# Reading a minibinder's interface, swap by swap

The target is a single-strand binding family protein from Porphyromonadaceae.

Target sequence: MPQLPPTNQVILTGELTEEPSVHYLAPDFPEVRLRLKTEEEITGREGGRPYLQRLYHRIIARGQAGIALEHLHAGSHISIAGRIEYVRETDREGRVSTSTEIVALRVRIHQTSPAPDHQGGAKPTAPSFDAQRYKPAEDEDPLS

Starting minibinder: SEAARRKERLRREFRRGMREAGGSRELTAWEERFAEKALAAMPPDEAERALAIMLRLYRNIVTFNRANQ

All structures and binding effects here are computed rather than measured, and it would take experiments to confirm them.

## The binder's loop and the helices beside it

The first candidate makes two swaps in the binder, A38L and M42I. A38, in helix 2, grazes the target's A26 and P27, while M42, in the following loop, rests against that same A26. Is the effect on affinity positive, negative or null?

Strongly negative, the prediction says. No reliable bound arrangement emerges, so there are no new contacts to inspect. Either side chain could fit poorly here. The starting design remains the parent sequence, the best so far, on which the next candidate is built.

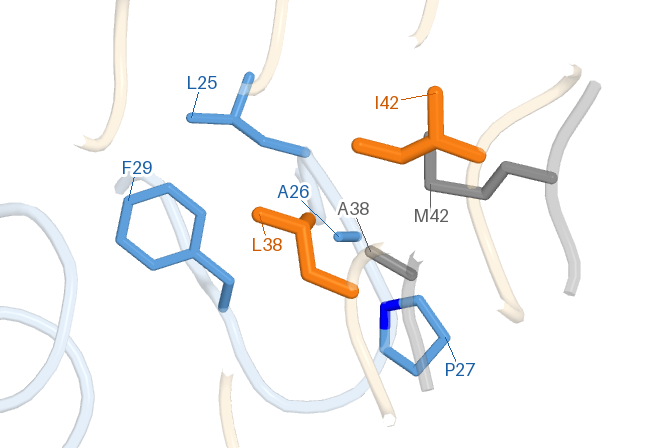
A38L and M42I overlaid on the parent's pose, with old side chains in gray, new ones in orange, and target residues L25, A26, P27 and F29 in blue. Dashes in these pictures mark polar contacts in a single prediction; the discussion ignores those that don't recur across predictions.

Does M42I alone, replacing the methionine that lies against the target's A26, hurt or help binding?

It hurts predicted binding badly, again leaving the binder without a convincing placement. This swap is therefore damaging even without A38L. Isoleucine branches close to the backbone and may lack the reach and flexibility that methionine gives the loop.

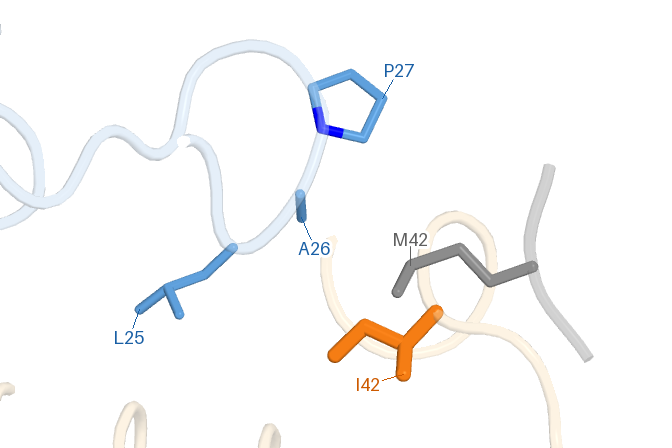
M42I with target residues L25, A26 and P27.

In the binder's helix 3, N65 only brushes the target's R106. What is the verdict on N65I: tighter, looser or the same?

Much looser, as modelled, and the complex is no longer well defined. Such a faint contact hardly explains the loss, though a greasy side chain would be a poor neighbor for a charged arginine tip.

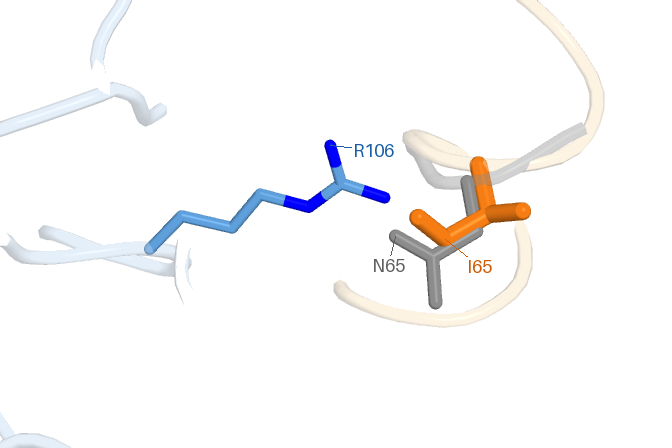
N65I overlaid on the parent's pose, with target residue R106.

Also in helix 3, the binder's M54 leans on F29, an aromatic residue in a target strand. Might M54I make this a weaker binder?

Not weaker: it is predicted to be far stronger, and M54I enters the parent sequence. I54 still meets the target's F29, and new contacts appear along helix 2. The binder's W30 hydrogen-bonds to target Q64, and its F34 settles against target G63 and I67. The stiffer isoleucine may seat the helices better around the ring, improving the fit well beyond its own position.

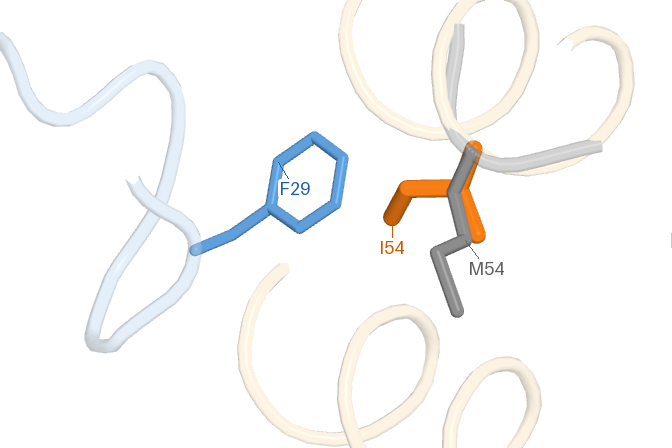
M54I with target residue F29.

I54V trims one carbon from the new isoleucine where it meets the target's F29. Is the effect positive, negative or null?

Negative, by a wide computed margin, with no trustworthy bound structure. Valine shares isoleucine's branching but is shorter, whereas methionine is longer and unbranched. Isoleucine beats both, which suggests that the site is sensitive to length and shape together.

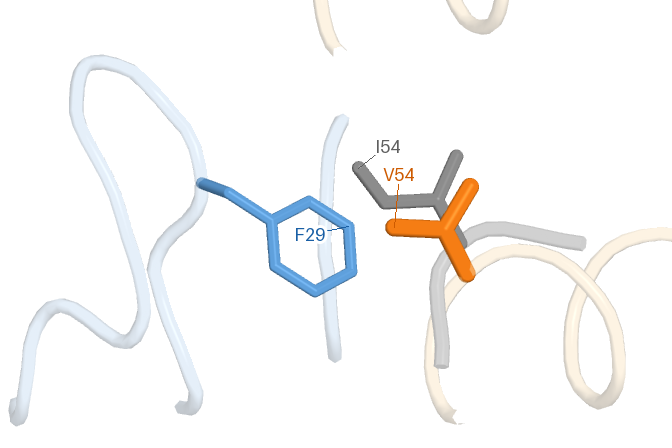
I54V with target residue F29.

Back in the loop, the binder's M42 now lies against both A26 and P27 of the target. Does M42A hurt or help?

It is expected to hurt a great deal. A42 keeps no consistent contact with the target, and the binder shifts position. Taken with M42I, this suggests that methionine's long side chain helps hold the binder in register.

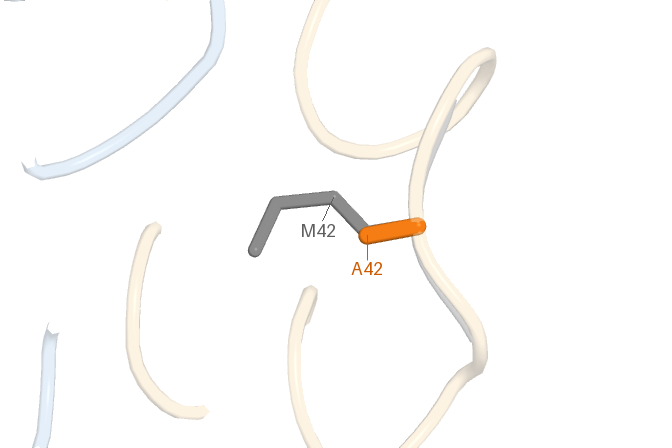
M42A with the old binder overlaid on the new pose and no target residue near enough to draw.

## The polar side of helix 3 and its surroundings

The binder's N60 nestles against R83 and L105 on the target's strands. With N60L, is binding tighter, looser or the same?

Far looser in the prediction, which finds no dependable way to dock it. Leucine might suit the target's L105, but R83 and nearby E85 make this a partly charged surface that probably favors a polar side chain.

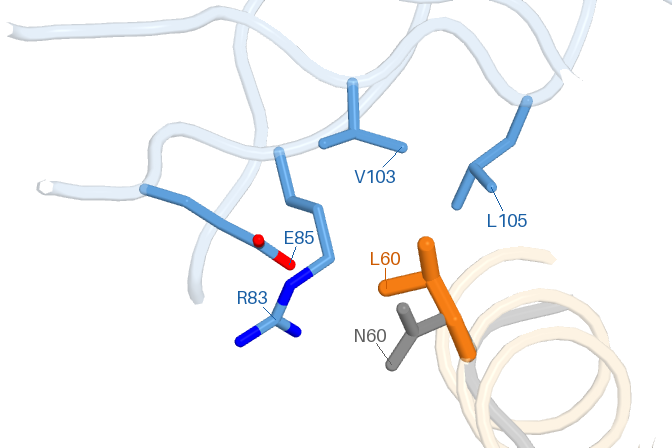
N60L overlaid on the parent's pose, with target residues R83, E85, V103 and L105.

The next candidate pairs A38L with R56L. The binder's A38 skims target A26 and P27, while its R56 forms a salt bridge with target E85. Would the pair make a weaker binder?

Yes, a much weaker one by prediction, with no settled position on the target. Leucine cannot keep the salt bridge, and extra bulk at 38 may crowd the target's P27. Neither swap is tested alone, so the blame stays unassigned.

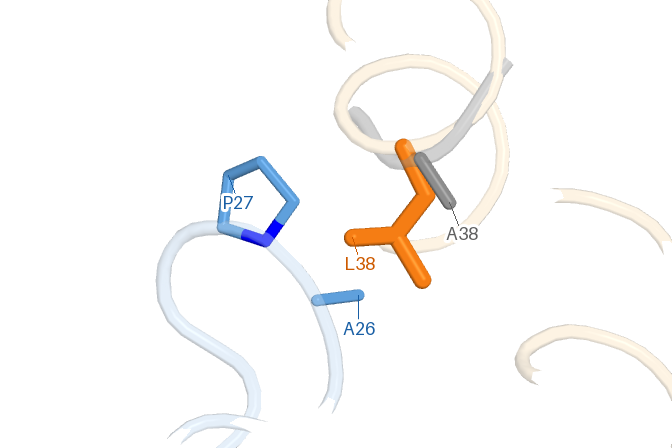
A38L overlaid on the parent's pose, with target residues A26 and P27.

Near the end of helix 3, the binder's N68 makes glancing contact with Q9 in a target loop. Is the effect of N68D positive, negative or null?

Sharply negative, as computed, and the binding mode becomes uncertain. Aspartate adds a charge and gives up asparagine's ability to donate a hydrogen bond. That could matter beside Q9, but so light a contact does not account for the size of the drop.

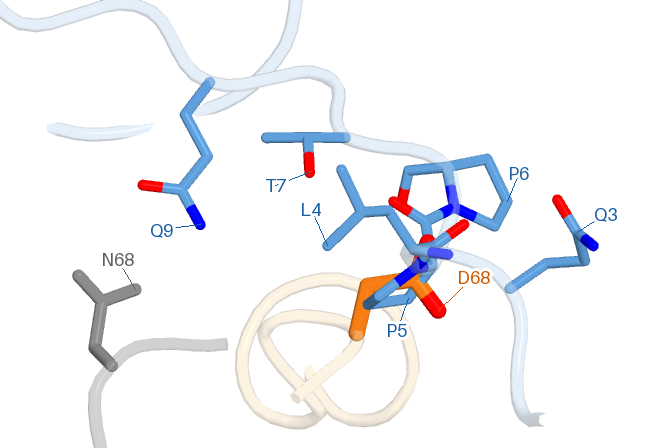
N68D overlaid on the parent's pose, with target residues Q3, L4, P5, P6, T7 and Q9.

A50V and N65D change opposite ends of helix 3. The binder's A50 just reaches target L25 and A26, and its N65 currently has no regular partner on the target. Does the combination hurt or help?

It helps predicted binding, and both swaps join M54I in the parent sequence. V50 presses against the target's F29 and D65 forms a salt bridge with the target's R106, although the binder's M42 lets go of target P27. Valine plausibly fills space around the ring, while aspartate offers the arginine a complementary charge that isoleucine could not. Either or both could supply the gain.

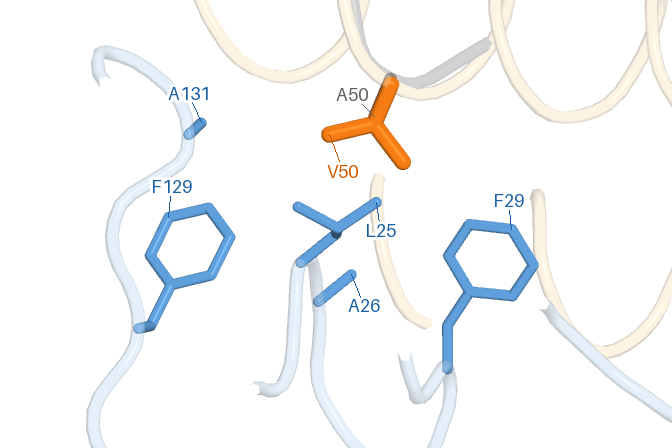
A50V with target residues L25, A26, F29, F129 and A131, the old binder overlaid on the new pose.

## Around the target's L105 and Q64

The binder's I61 sits against the target's L105. What is the verdict on I61Q: tighter, looser or unchanged?

Looser, according to the calculation. Q61 still reaches L105, but a polar amide is probably a poorer match for leucine than isoleucine's hydrocarbon surface.

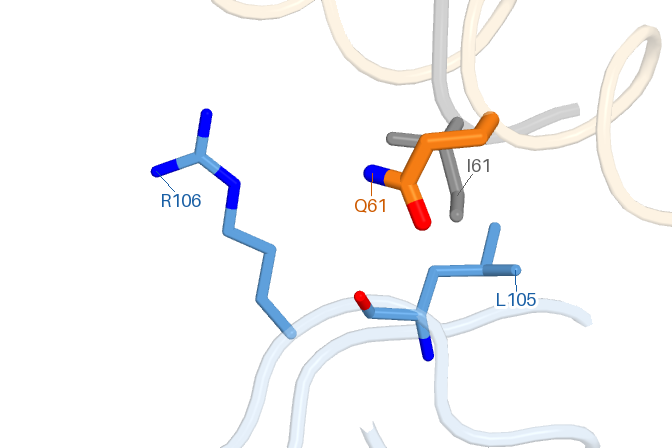
I61Q with target residues L105 and R106.

Now N60D accompanies I61Q. In the parent sequence, N60 touches target R83 and L105, and I61 shares that leucine. Might these swaps weaken the binder?

Yes, predicted binding is weaker. Both positions keep their packing partners, and D60 gains a salt bridge with the target's R83, but it also sits near the negative charge of target E85. Repulsion may offset the attraction. Since I61Q is already costly alone, the safe conclusion is that N60D does not rescue it.

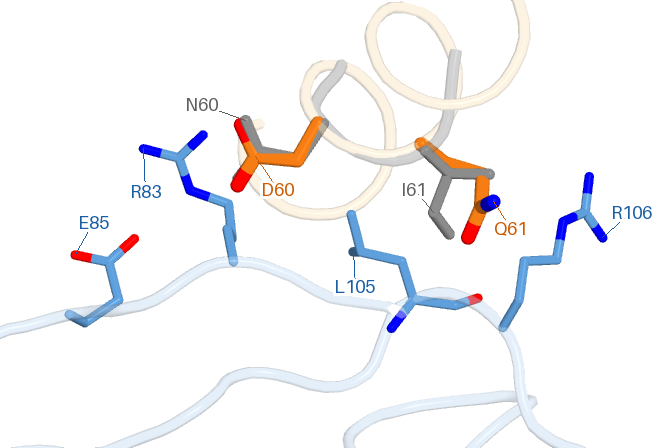
N60D and I61Q with target residues R83, E85, L105 and R106.

Over on helix 2, the binder's W30 rests on Q64 in a target helix. Is the effect of W30Y positive, negative or null?

Negative for modelled affinity. Y30 retains the contact, so no lost partner explains the decline. Tryptophan's larger ring system may simply cover the glutamine better.

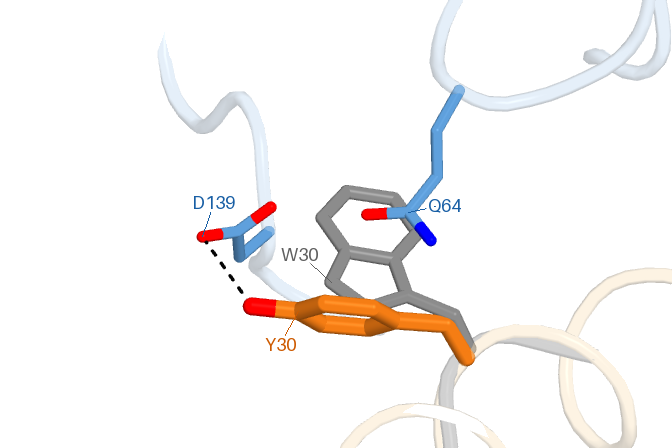
W30Y with target residues Q64 and D139, the old binder overlaid on the new pose.

The binder's F64 spreads across the target's Q9, A81, L105 and R106. Does F64S hurt or help?

Neither: predicted binding is about the same, and the parent sequence keeps F64. S64 only skims target Q9 and L105, so most of the packing disappears at little apparent cost. A residue can look well connected and yet seem to contribute little.

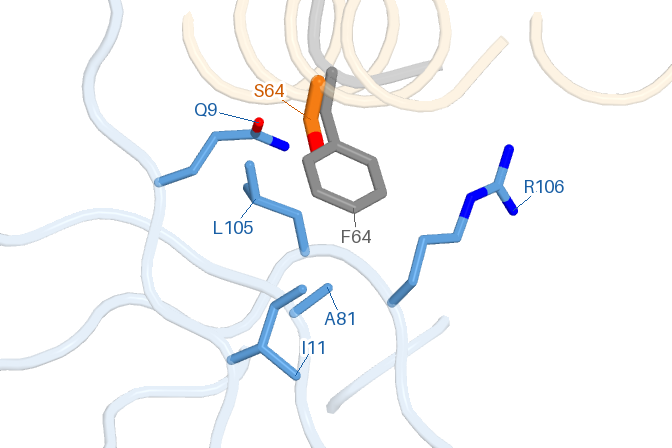
F64S with target residues Q9, I11, A81, L105 and R106.

## The hydrophobic patches at the target's F29 and L105

This candidate combines M42F and I53W. The binder's M42 contacts target A26 and F129, while its I53 tucks among target L25, F29 and Y134. Is binding tighter, looser or the same?

Much looser is the prediction, and no credible complex forms. Large, rigid rings may overfill spaces suited to the original side chains. That would fit the sensitivity of position 42, though I53W could be just as responsible.

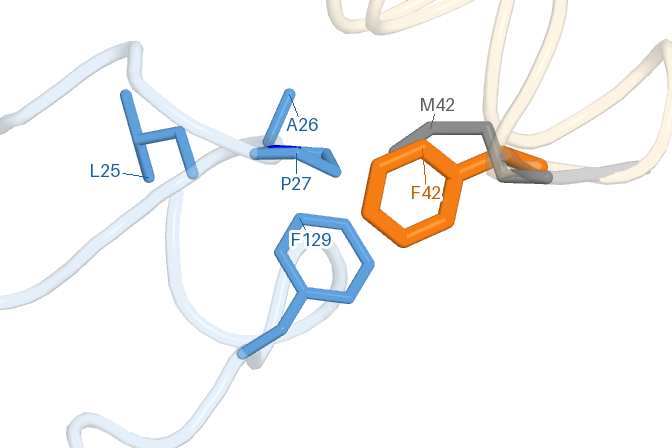
M42F overlaid on the parent's pose, with target residues L25, A26, P27 and F129.

Next come I61W and A67N. The binder's I61 lies on target L105, and its A67 lightly touches target Q9. Would this make a weaker binder?

Yes, it is expected to be far weaker. W61 stays against the target's L105, while N67 makes only marginal contact with target P6, T7 and Q9. Tryptophan may be too bulky here, but the contacts show no clear cause, and the two effects cannot be separated.

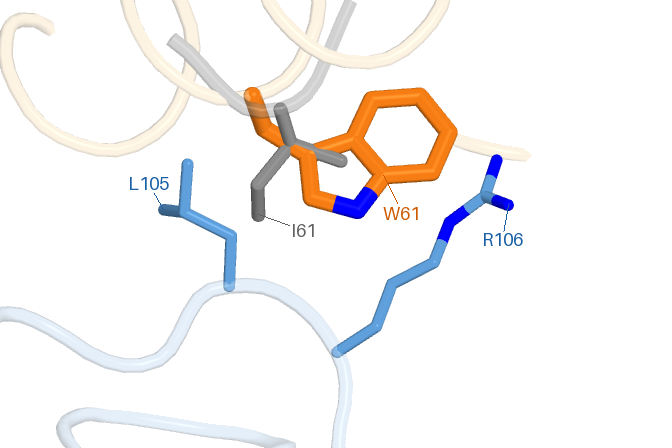
I61W with target residues L105 and R106.

I61H and D65W change the binder's isoleucine beside target L105 and its aspartate paired with target R106. Is their joint effect positive, negative or null?

The computed effect is negative. H61 keeps the leucine contact, but W65 merely grazes the arginine, and the salt bridge is gone. The binder's N60 gains a hydrogen bond to target E85, apparently too little to offset the lost charge pair, the more polar residue at 61, or both.

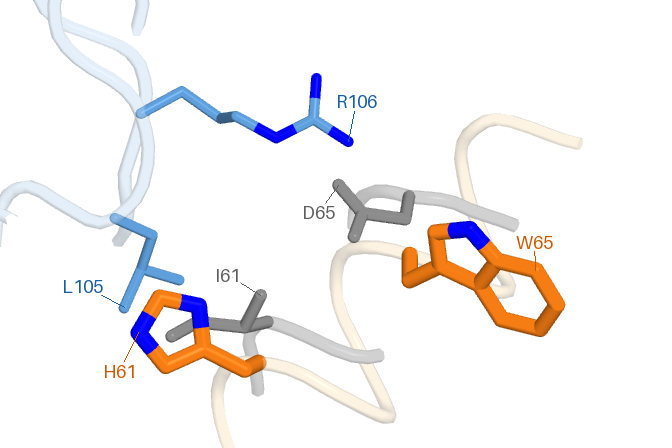
I61H and D65W with target residues L105 and R106.

The binder's A41, in helix 2, meets target P27, and its L57, in helix 3, lies against target F29 and R62. Do A41V and L57F together hurt or help?

They hurt predicted binding severely. V41 stays on the target's P27, but F57 leaves F29 and contacts target R62, V103 and L105. The binder's V50 also loses touch with F29. Disrupted packing around that ring is a likely cause, although neither swap is isolated.

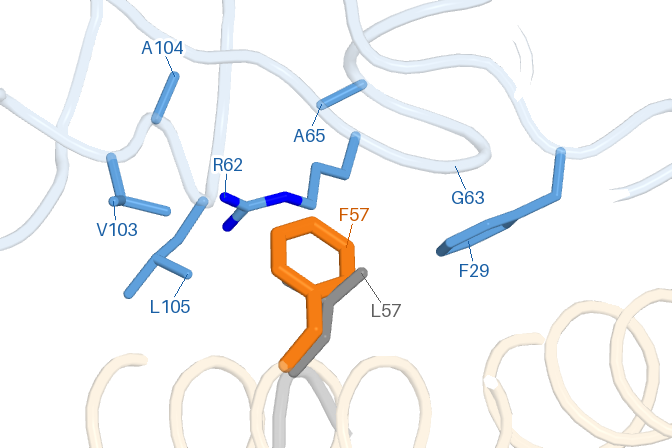
L57F with target residues F29, R62, G63, A65, V103, A104 and L105.

## The whole interface

The best design overall carries A50V, M54I and N65D. It is predicted to bind far better than the starting minibinder, with a confidently modelled interface.

Final sequence: SEAARRKERLRREFRRGMREAGGSRELTAWEERFAEKALAAMPPDEAERVLAIILRLYRNIVTFDRANQ

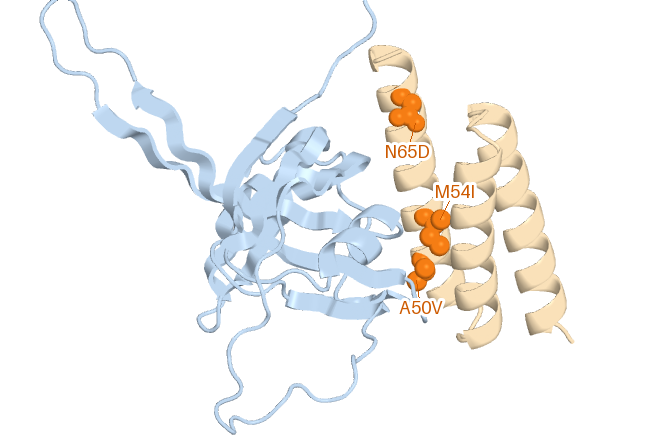
The final complex, with the target in pale blue, the binder in pale orange, and the side chains from A50V, M54I and N65D as orange spheres.

The predictions favor a closely fitted aliphatic cluster around the target's F29, made of the binder's V50, I53, I54 and L57. The clearest evidence is at 54, where isoleucine far outperforms methionine and valine. Nearby, the binder's F34 adds aromatic packing, tryptophan is preferred to tyrosine at 30, and the loop does best with a long, flexible methionine at 42.

Along the target's strands, the predictions favor a neutral polar residue at binder position 60 and a hydrophobic isoleucine at 61, with asparagine kept at 68 near target Q9. The best design also pairs binder K37 with target D28, binder R56 with target E85 and E138, and binder D65 with target R106, though no candidate isolates the value of these salt bridges. Binder position 64 appears more forgiving, accepting serine with little change.

The changes to avoid, on these predictions, are shortening the binder's side chains at 42 or 54, making 60 or 65 hydrophobic, making 61 polar, and putting a negative charge at 68. New aromatic bulk also deserves caution: every paired swap that places a ring at 42, 53, 57 or 61 lowers predicted binding.